The starting design is a 125-residue nanobody with no well-defined placement on its target, a TusA family sulfurtransferase from the Terrabacteria group. All structures and binding effects here are computed from modelled interfaces rather than measured.

Target sequence: MSASVEELKAIATPVVVDARGVSCPGPILAAKKQIAGVTVGNVMEVLATDSGTLKDIPAWCRKMGHDFLGSFEEAGAIHLFLRKAK

Starting nanobody: QVQLQESGGGTVQPGGSLKLSCSAAPEISSNIAKMGWFRQAPGQEREFVAGIRWLSGSTYYADSVKGRFTISRDNAMNAVYLQMNSVKAEDTAVYYCAAELIIPYGGTREETLYWGQGTQVTVSS

Backbone model:
């Protein structure tokens, strides 16, 4: 179940990873690299421009057992939010 | 080279007010993801006080300071302020400014974390 844009913007302390201007599979690779440094229960935000991330990041979260919280587009970027579940 | 510079610390009476400031060096200010304040009293662990998520402007507070402290940022988006009102003896601590940048593609989180050197706040009766 995806959170609203207002709920996503209210997330307190997301780790933010830049993958803007990077084509698939770069955004997944960036998420995979940084998720190890995220504490279980904490949120990672990925910044992207490749629309394929809207399909790829949620699928990766399902595979890894992480919680995909939702996404929105703003100022030419896609903001994707996920919580490390394990 | 100092990347975060705190100011505004000092001595204040219980119930009084004090405003802390922290400026970010130009090298980091354009990529800030979040910025805020922590504090450490003698013999205690450093604890979160207040923070602001840079892109949305959303603010966050420790329960112990809610309703008394306000975090804000300047229009140039290179500084944060902590307005401390109705201060109490337990607010006595060294206050640290902290910033975390957006992690660049291919980078590491540790390279994006910055701390100031701290500014002393003393609440004395």

Residues are numbered sequentially along each chain, not by an antibody scheme. Mutations are always in the binder, and each mutant is compared with the parent sequence, the best design up to that point.

The first mutant combines E100T and I102L in CDR3, where the original residues have no assignable contacts. The predicted effect on binding is strongly favorable, and this becomes the parent sequence. T100 hydrogen-bonds to the backbone of target T13 and rests against P14 and V16, while L102 meets target V16, D18 and L47. Uncharged side chains plausibly suit this largely nonpolar patch, although the mutations cannot be credited separately.

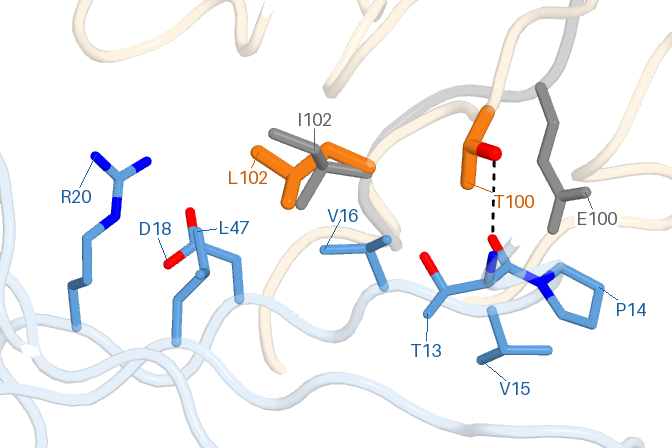
E100T and I102L near target T13, P14, V16, D18 and L47, with old side chains gray, new ones orange and target residues blue. These views use one predicted model apiece and draw its polar contacts as dashes; only those that persist from model to model count as bonds in the text.

The next mutant pairs L55H, at a CDR2 leucine touching target A75, with T100V, at the threonine bonded to target T13. The pair is predicted to weaken binding greatly, and no reliable pose remains. Valine lacks threonine's hydroxyl and histidine is more polar than leucine, so either could be responsible.

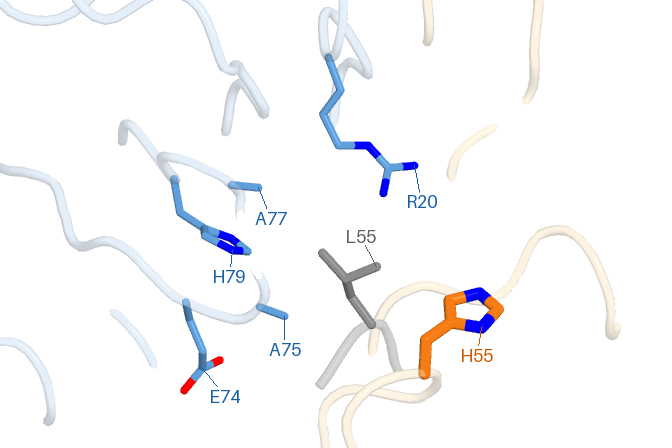
L55H overlaid on the parent pose, near target R20, E74 and A75.

T100N alters the same threonine and comes with Y105R. Binder Y105 in CDR3 shares a backbone hydrogen bond with target D18 and lies against A19, V22, G26 and A30. The modelled hold on the target is far looser, with no settled placement. Arginine seems a poor match for that nonpolar surface, but asparagine may also contribute.

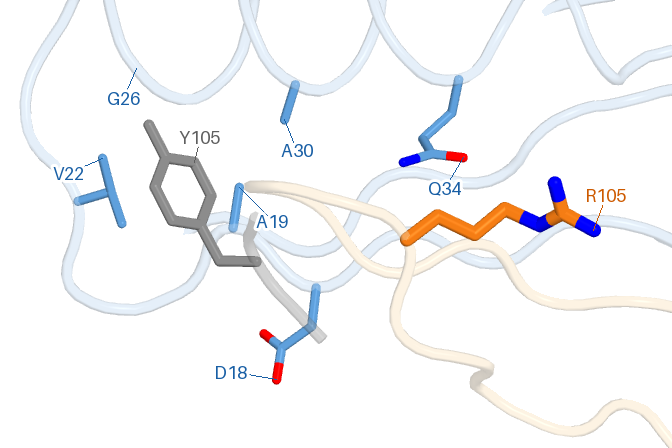
Y105R overlaid on the parent pose, near target D18, A19, V22, G26 and A30.

I103N and P104F change adjacent CDR3 residues. I103 pairs its backbone with target V16 and D18 and touches Q34, while P104 only grazes D18. Predicted affinity falls far below that of the parent sequence, and the pose becomes uncertain. Losing either the strand-favoring isoleucine or the rigid proline could disturb the backbone pairing.

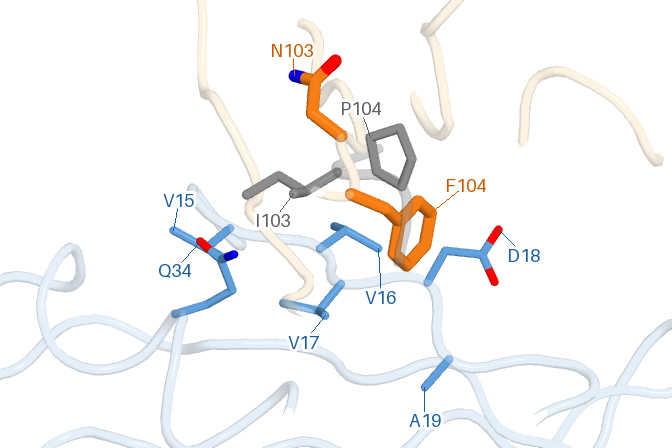
I103N and P104F overlaid on the parent pose, near target V16, D18 and Q34.

T100F and P104Y put aromatic rings in place of the threonine beside target T13, P14 and V16 and the proline near D18. Computed target engagement is sharply reduced, without a dependable pose. The rings may crowd the interface or reshape the loop, and their effects are not separable.

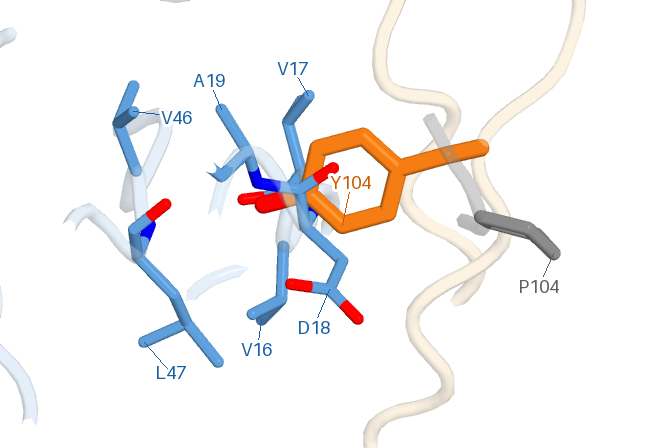
P104Y overlaid on the parent pose, near target V16, V17 and D18.

S56L replaces a CDR2 serine that hydrogen-bonds to target E74. The prediction is strongly unfavorable. Leucine still touches E74 but cannot bond to it, and the pose shifts, separating binder R53 from target F72 and binder L102 from target L47. The serine probably helps fix the nanobody's orientation.

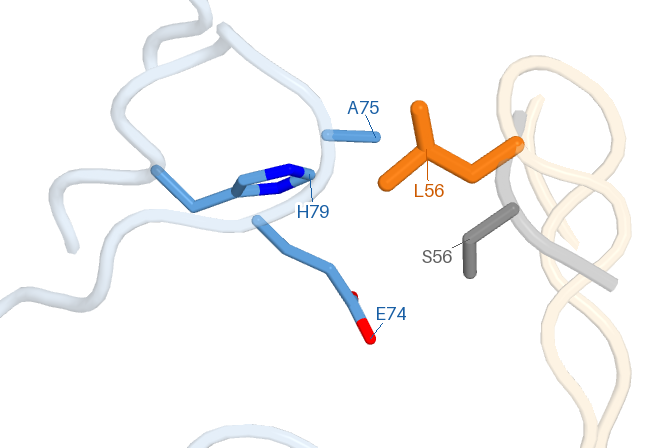
S56L near target E74, A75 and H79.

L55H is next combined with P104L, changing the leucine against target A75 and the proline beside target D18. Binding is predicted to weaken greatly, and the binder has no clear position. Both mutants containing L55H fare badly, but each carries another mutation, so histidine is not established as the cause.

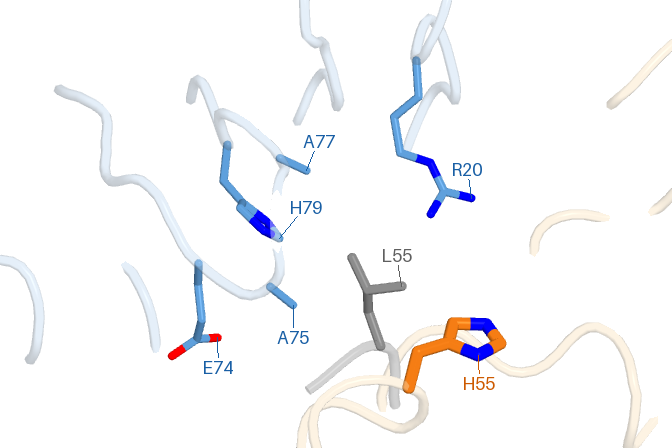
L55H overlaid on the parent pose, near target R20, A75 and H79.

Y105R alone tests the tyrosine lying against target A19, V22, G26 and A30. The expected hold is far looser, and the pose is again unresolved. This mutation is therefore sufficient for a large predicted loss, probably because a flexible, charged side chain cannot replace a ring on a nonpolar surface.

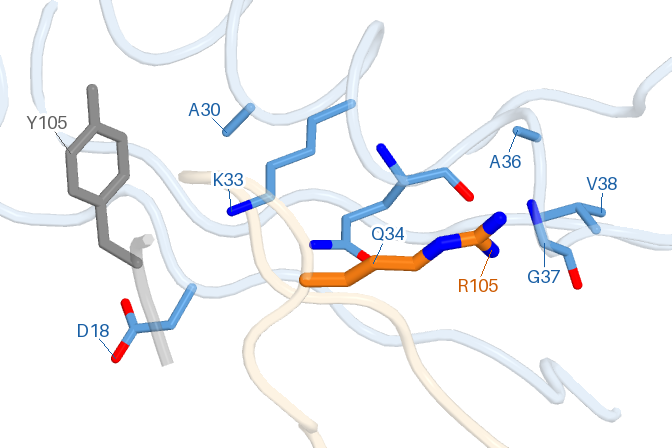
Y105R overlaid on the parent pose, near target D18, A30, K33 and Q34.

K34R and L101R introduce arginines into CDR1 and CDR3. Binder K34 hydrogen-bonds to target T13 and the backbone of I11, while L101 only brushes target V16. Predicted affinity is greatly diminished, and no trustworthy pose emerges. The contacts do not show which mutation is responsible.

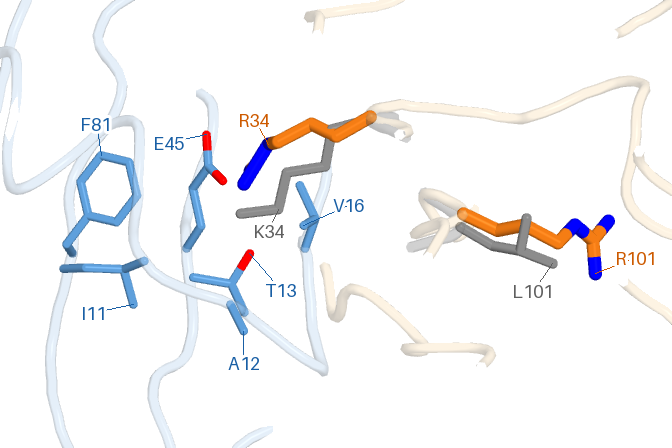
K34R and L101R overlaid on the parent pose, near target I11, T13, V16 and E45.

K34R is then made alone, at the lysine bonded to target I11 and T13. Modelled engagement improves, and this mutant becomes the parent sequence. R34 keeps the I11 bond, gives up T13, touches P14 and forms a salt bridge with target E45, which its longer reach probably allows. Binder R53 also gains a salt bridge with target E74, while binder S58 loses its bond to E74 and binder L102 leaves target L47. The preceding loss thus points to L101R, alone or in combination.

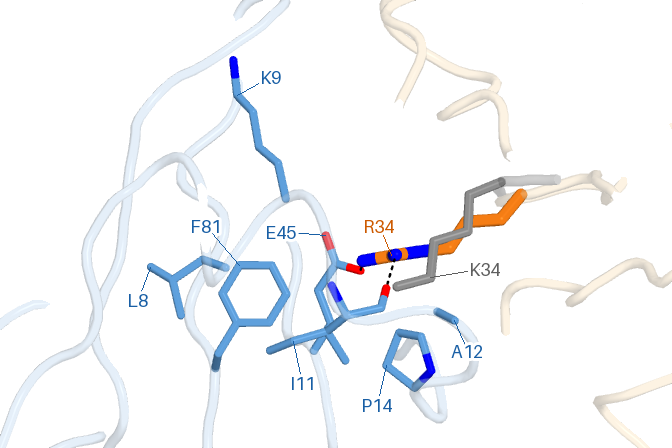
K34R near target I11, P14 and E45.

R53Y replaces a CDR2 arginine that touches target K9, bridges to E45 and E74, and hydrogen-bonds to H79. The computed effect is unfavorable. Tyrosine lies against target K9, F72 and H79, and binder S58 regains target E74, but the arginine's polar bonds are gone. The ring's packing apparently does not make up for them in this background.

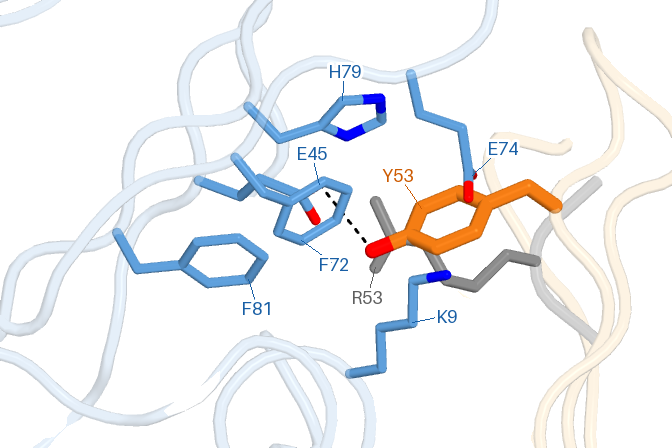
R53Y near target K9, E45, F72, E74 and H79.

T112I and L113E alter the end of CDR3, where T112 lightly contacts target V15 and L113 rests on target T13. The pair is predicted to weaken binding greatly, leaving no defined pose. A negative charge beside the backbone carbonyls of target T13 and P14 could be costly, although T112I may share the blame.

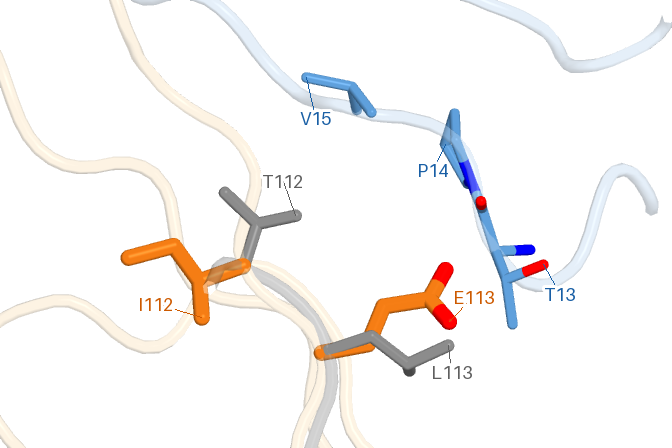
T112I and L113E overlaid on the parent pose, near target T13, P14 and V15.

L102K changes the leucine against target V16 and D18. The predicted hold is neither appreciably tighter nor looser, and the parent sequence is kept. Lysine preserves both contacts, probably through its aliphatic stem, but brings its positive charge close to target R20.

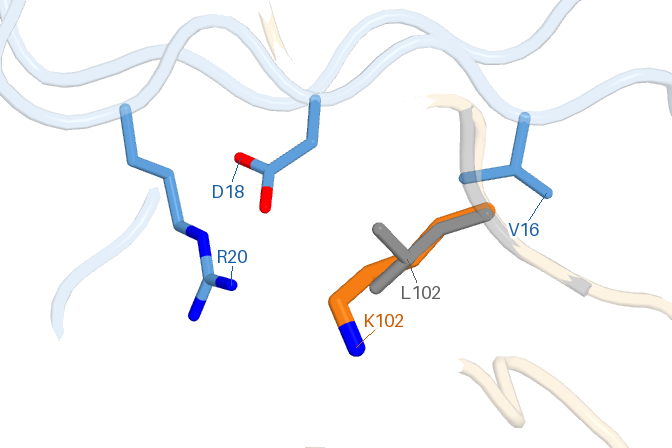
L102K near target V16, D18 and R20.

Y105S shortens the side chain that covers target A19, V22, G26 and A30. Predicted affinity drops far below that of the parent sequence, with no reliable placement. Since serine and arginine both fare badly, the ring's broad packing surface appears to matter, and a hydroxyl alone does not substitute.

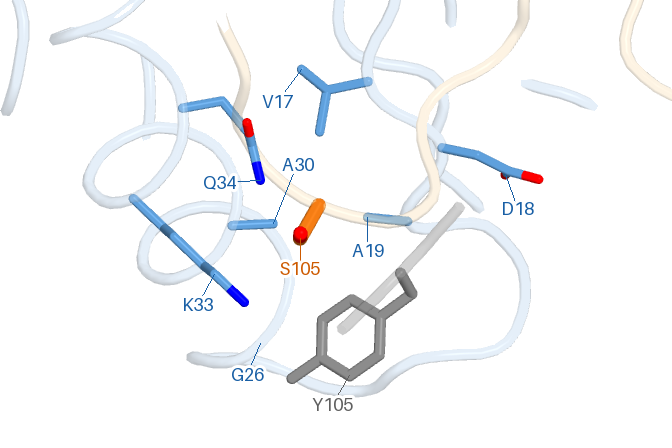
Y105S overlaid on the parent pose, near target D18, A19, G26 and A30.

P104D replaces the proline at the edge of target D18. Computed engagement is reduced, although a pose survives. The new aspartate sits close to D18, so charge repulsion is a likely cost. Every mutant lacking this proline ranks lower, which also fits a role in shaping the loop.

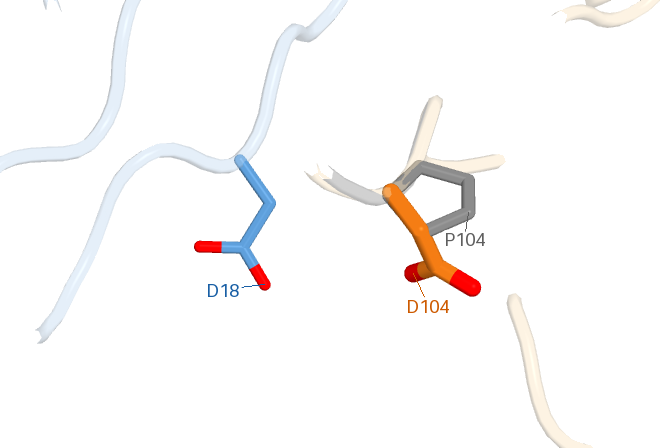
P104D near target D18.

R53L and L113N replace the arginine contacting target K9, E45, E74 and H79 and the leucine on target T13. The prediction is favorable, and this becomes the parent sequence. L53 gives up the polar bonds and nestles against target K9 and F72, while N113 hydrogen-bonds to the backbone of target T13 and P14. Binder S58 and Y60 gain bonds to target E74 and the K9 backbone, respectively. Because R53Y also removes the salt bridges yet ranks lower, leucine may fit better than tyrosine, or N113 may supply the gain. Neither mutation is tested alone.

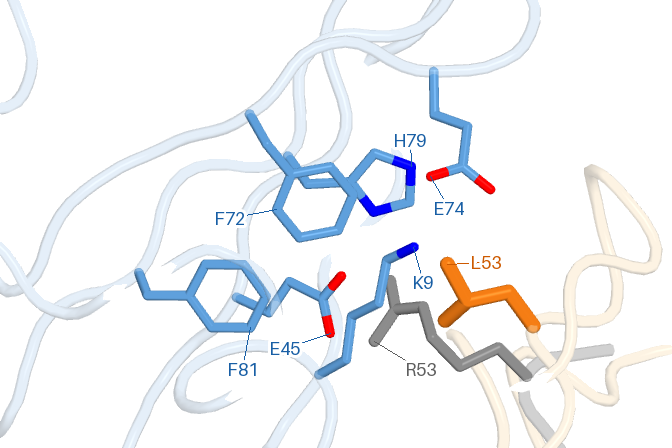
R53L near target K9, E45, F72, E74 and H79.

A33F and Y60W enlarge a CDR1 alanine touching target V16 and the CDR2 tyrosine that touches and bonds to target K9. The pair is predicted to weaken binding. F33 additionally reaches target L47 and H79, and W60 keeps the K9 contacts. However, binder R34 loses a bond to the target K9 backbone, and binder L53 leaves target K9 and F72. The added bulk, at either position, may displace these neighbors.

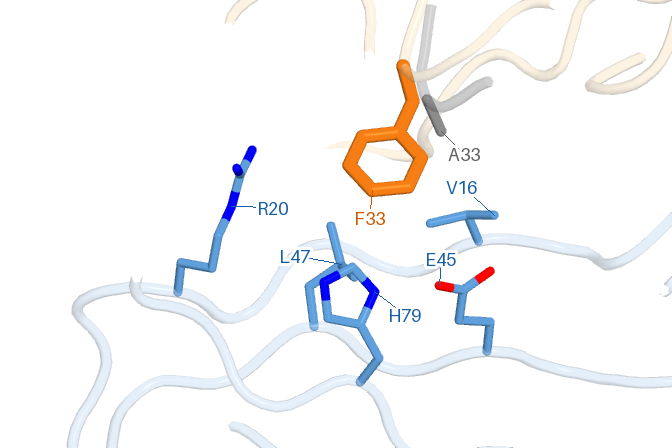
A33F near target V16, L47 and H79.

The best design overall carries K34R, R53L, E100T, I102L and L113N. It has a confidently modelled interface and is predicted to bind far better than the starting nanobody.

Final sequence: QVQLQESGGGTVQPGGSLKLSCSAAPEISSNIARMGWFRQAPGQEREFVAGILWLSGSTYYADSVKGRFTISRDNAMNAVYLQMNSVKAEDTAVYYCAATLLIPYGGTREETNYWGQGTQVTVSS

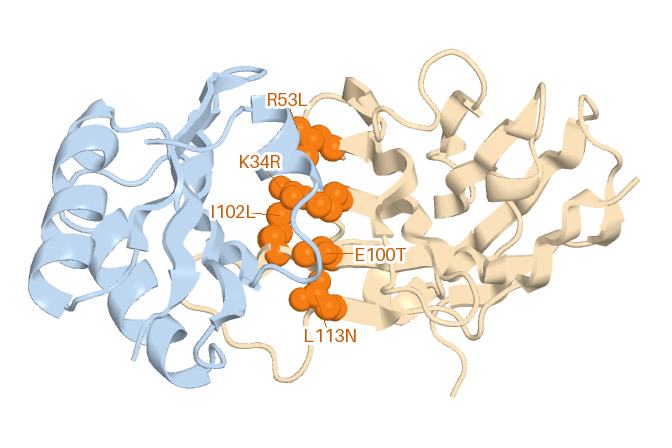
The final complex, with the target pale blue, the binder pale orange and side chains that differ from the start as orange spheres.

The predictions favor a binder whose CDR3 runs along the target's V16–D18 strand, pairing backbones through I103 and Y105, with proline between them and the tyrosine ring covering target A19, V22, G26 and A30. Binder position 102 accepts leucine or lysine against target V16 and D18. Threonine at 100 and asparagine at 113 suit the target's T13–P14 loop, and leucine at 53 suits target K9 and F72, though each is supported only as part of a pair. Target E45 favors arginine at binder position 34, and target E74 favors a small hydrogen-bond donor at 56.

The predictions argue against arginine or serine at 105, aspartate at 104, leucine at 56 and tyrosine at 53. On weaker evidence from paired mutations, they also disfavor charges at 101 and 113, histidine at 55, asparagine at 103, isoleucine at 112 and larger rings at 33, 60 or 100.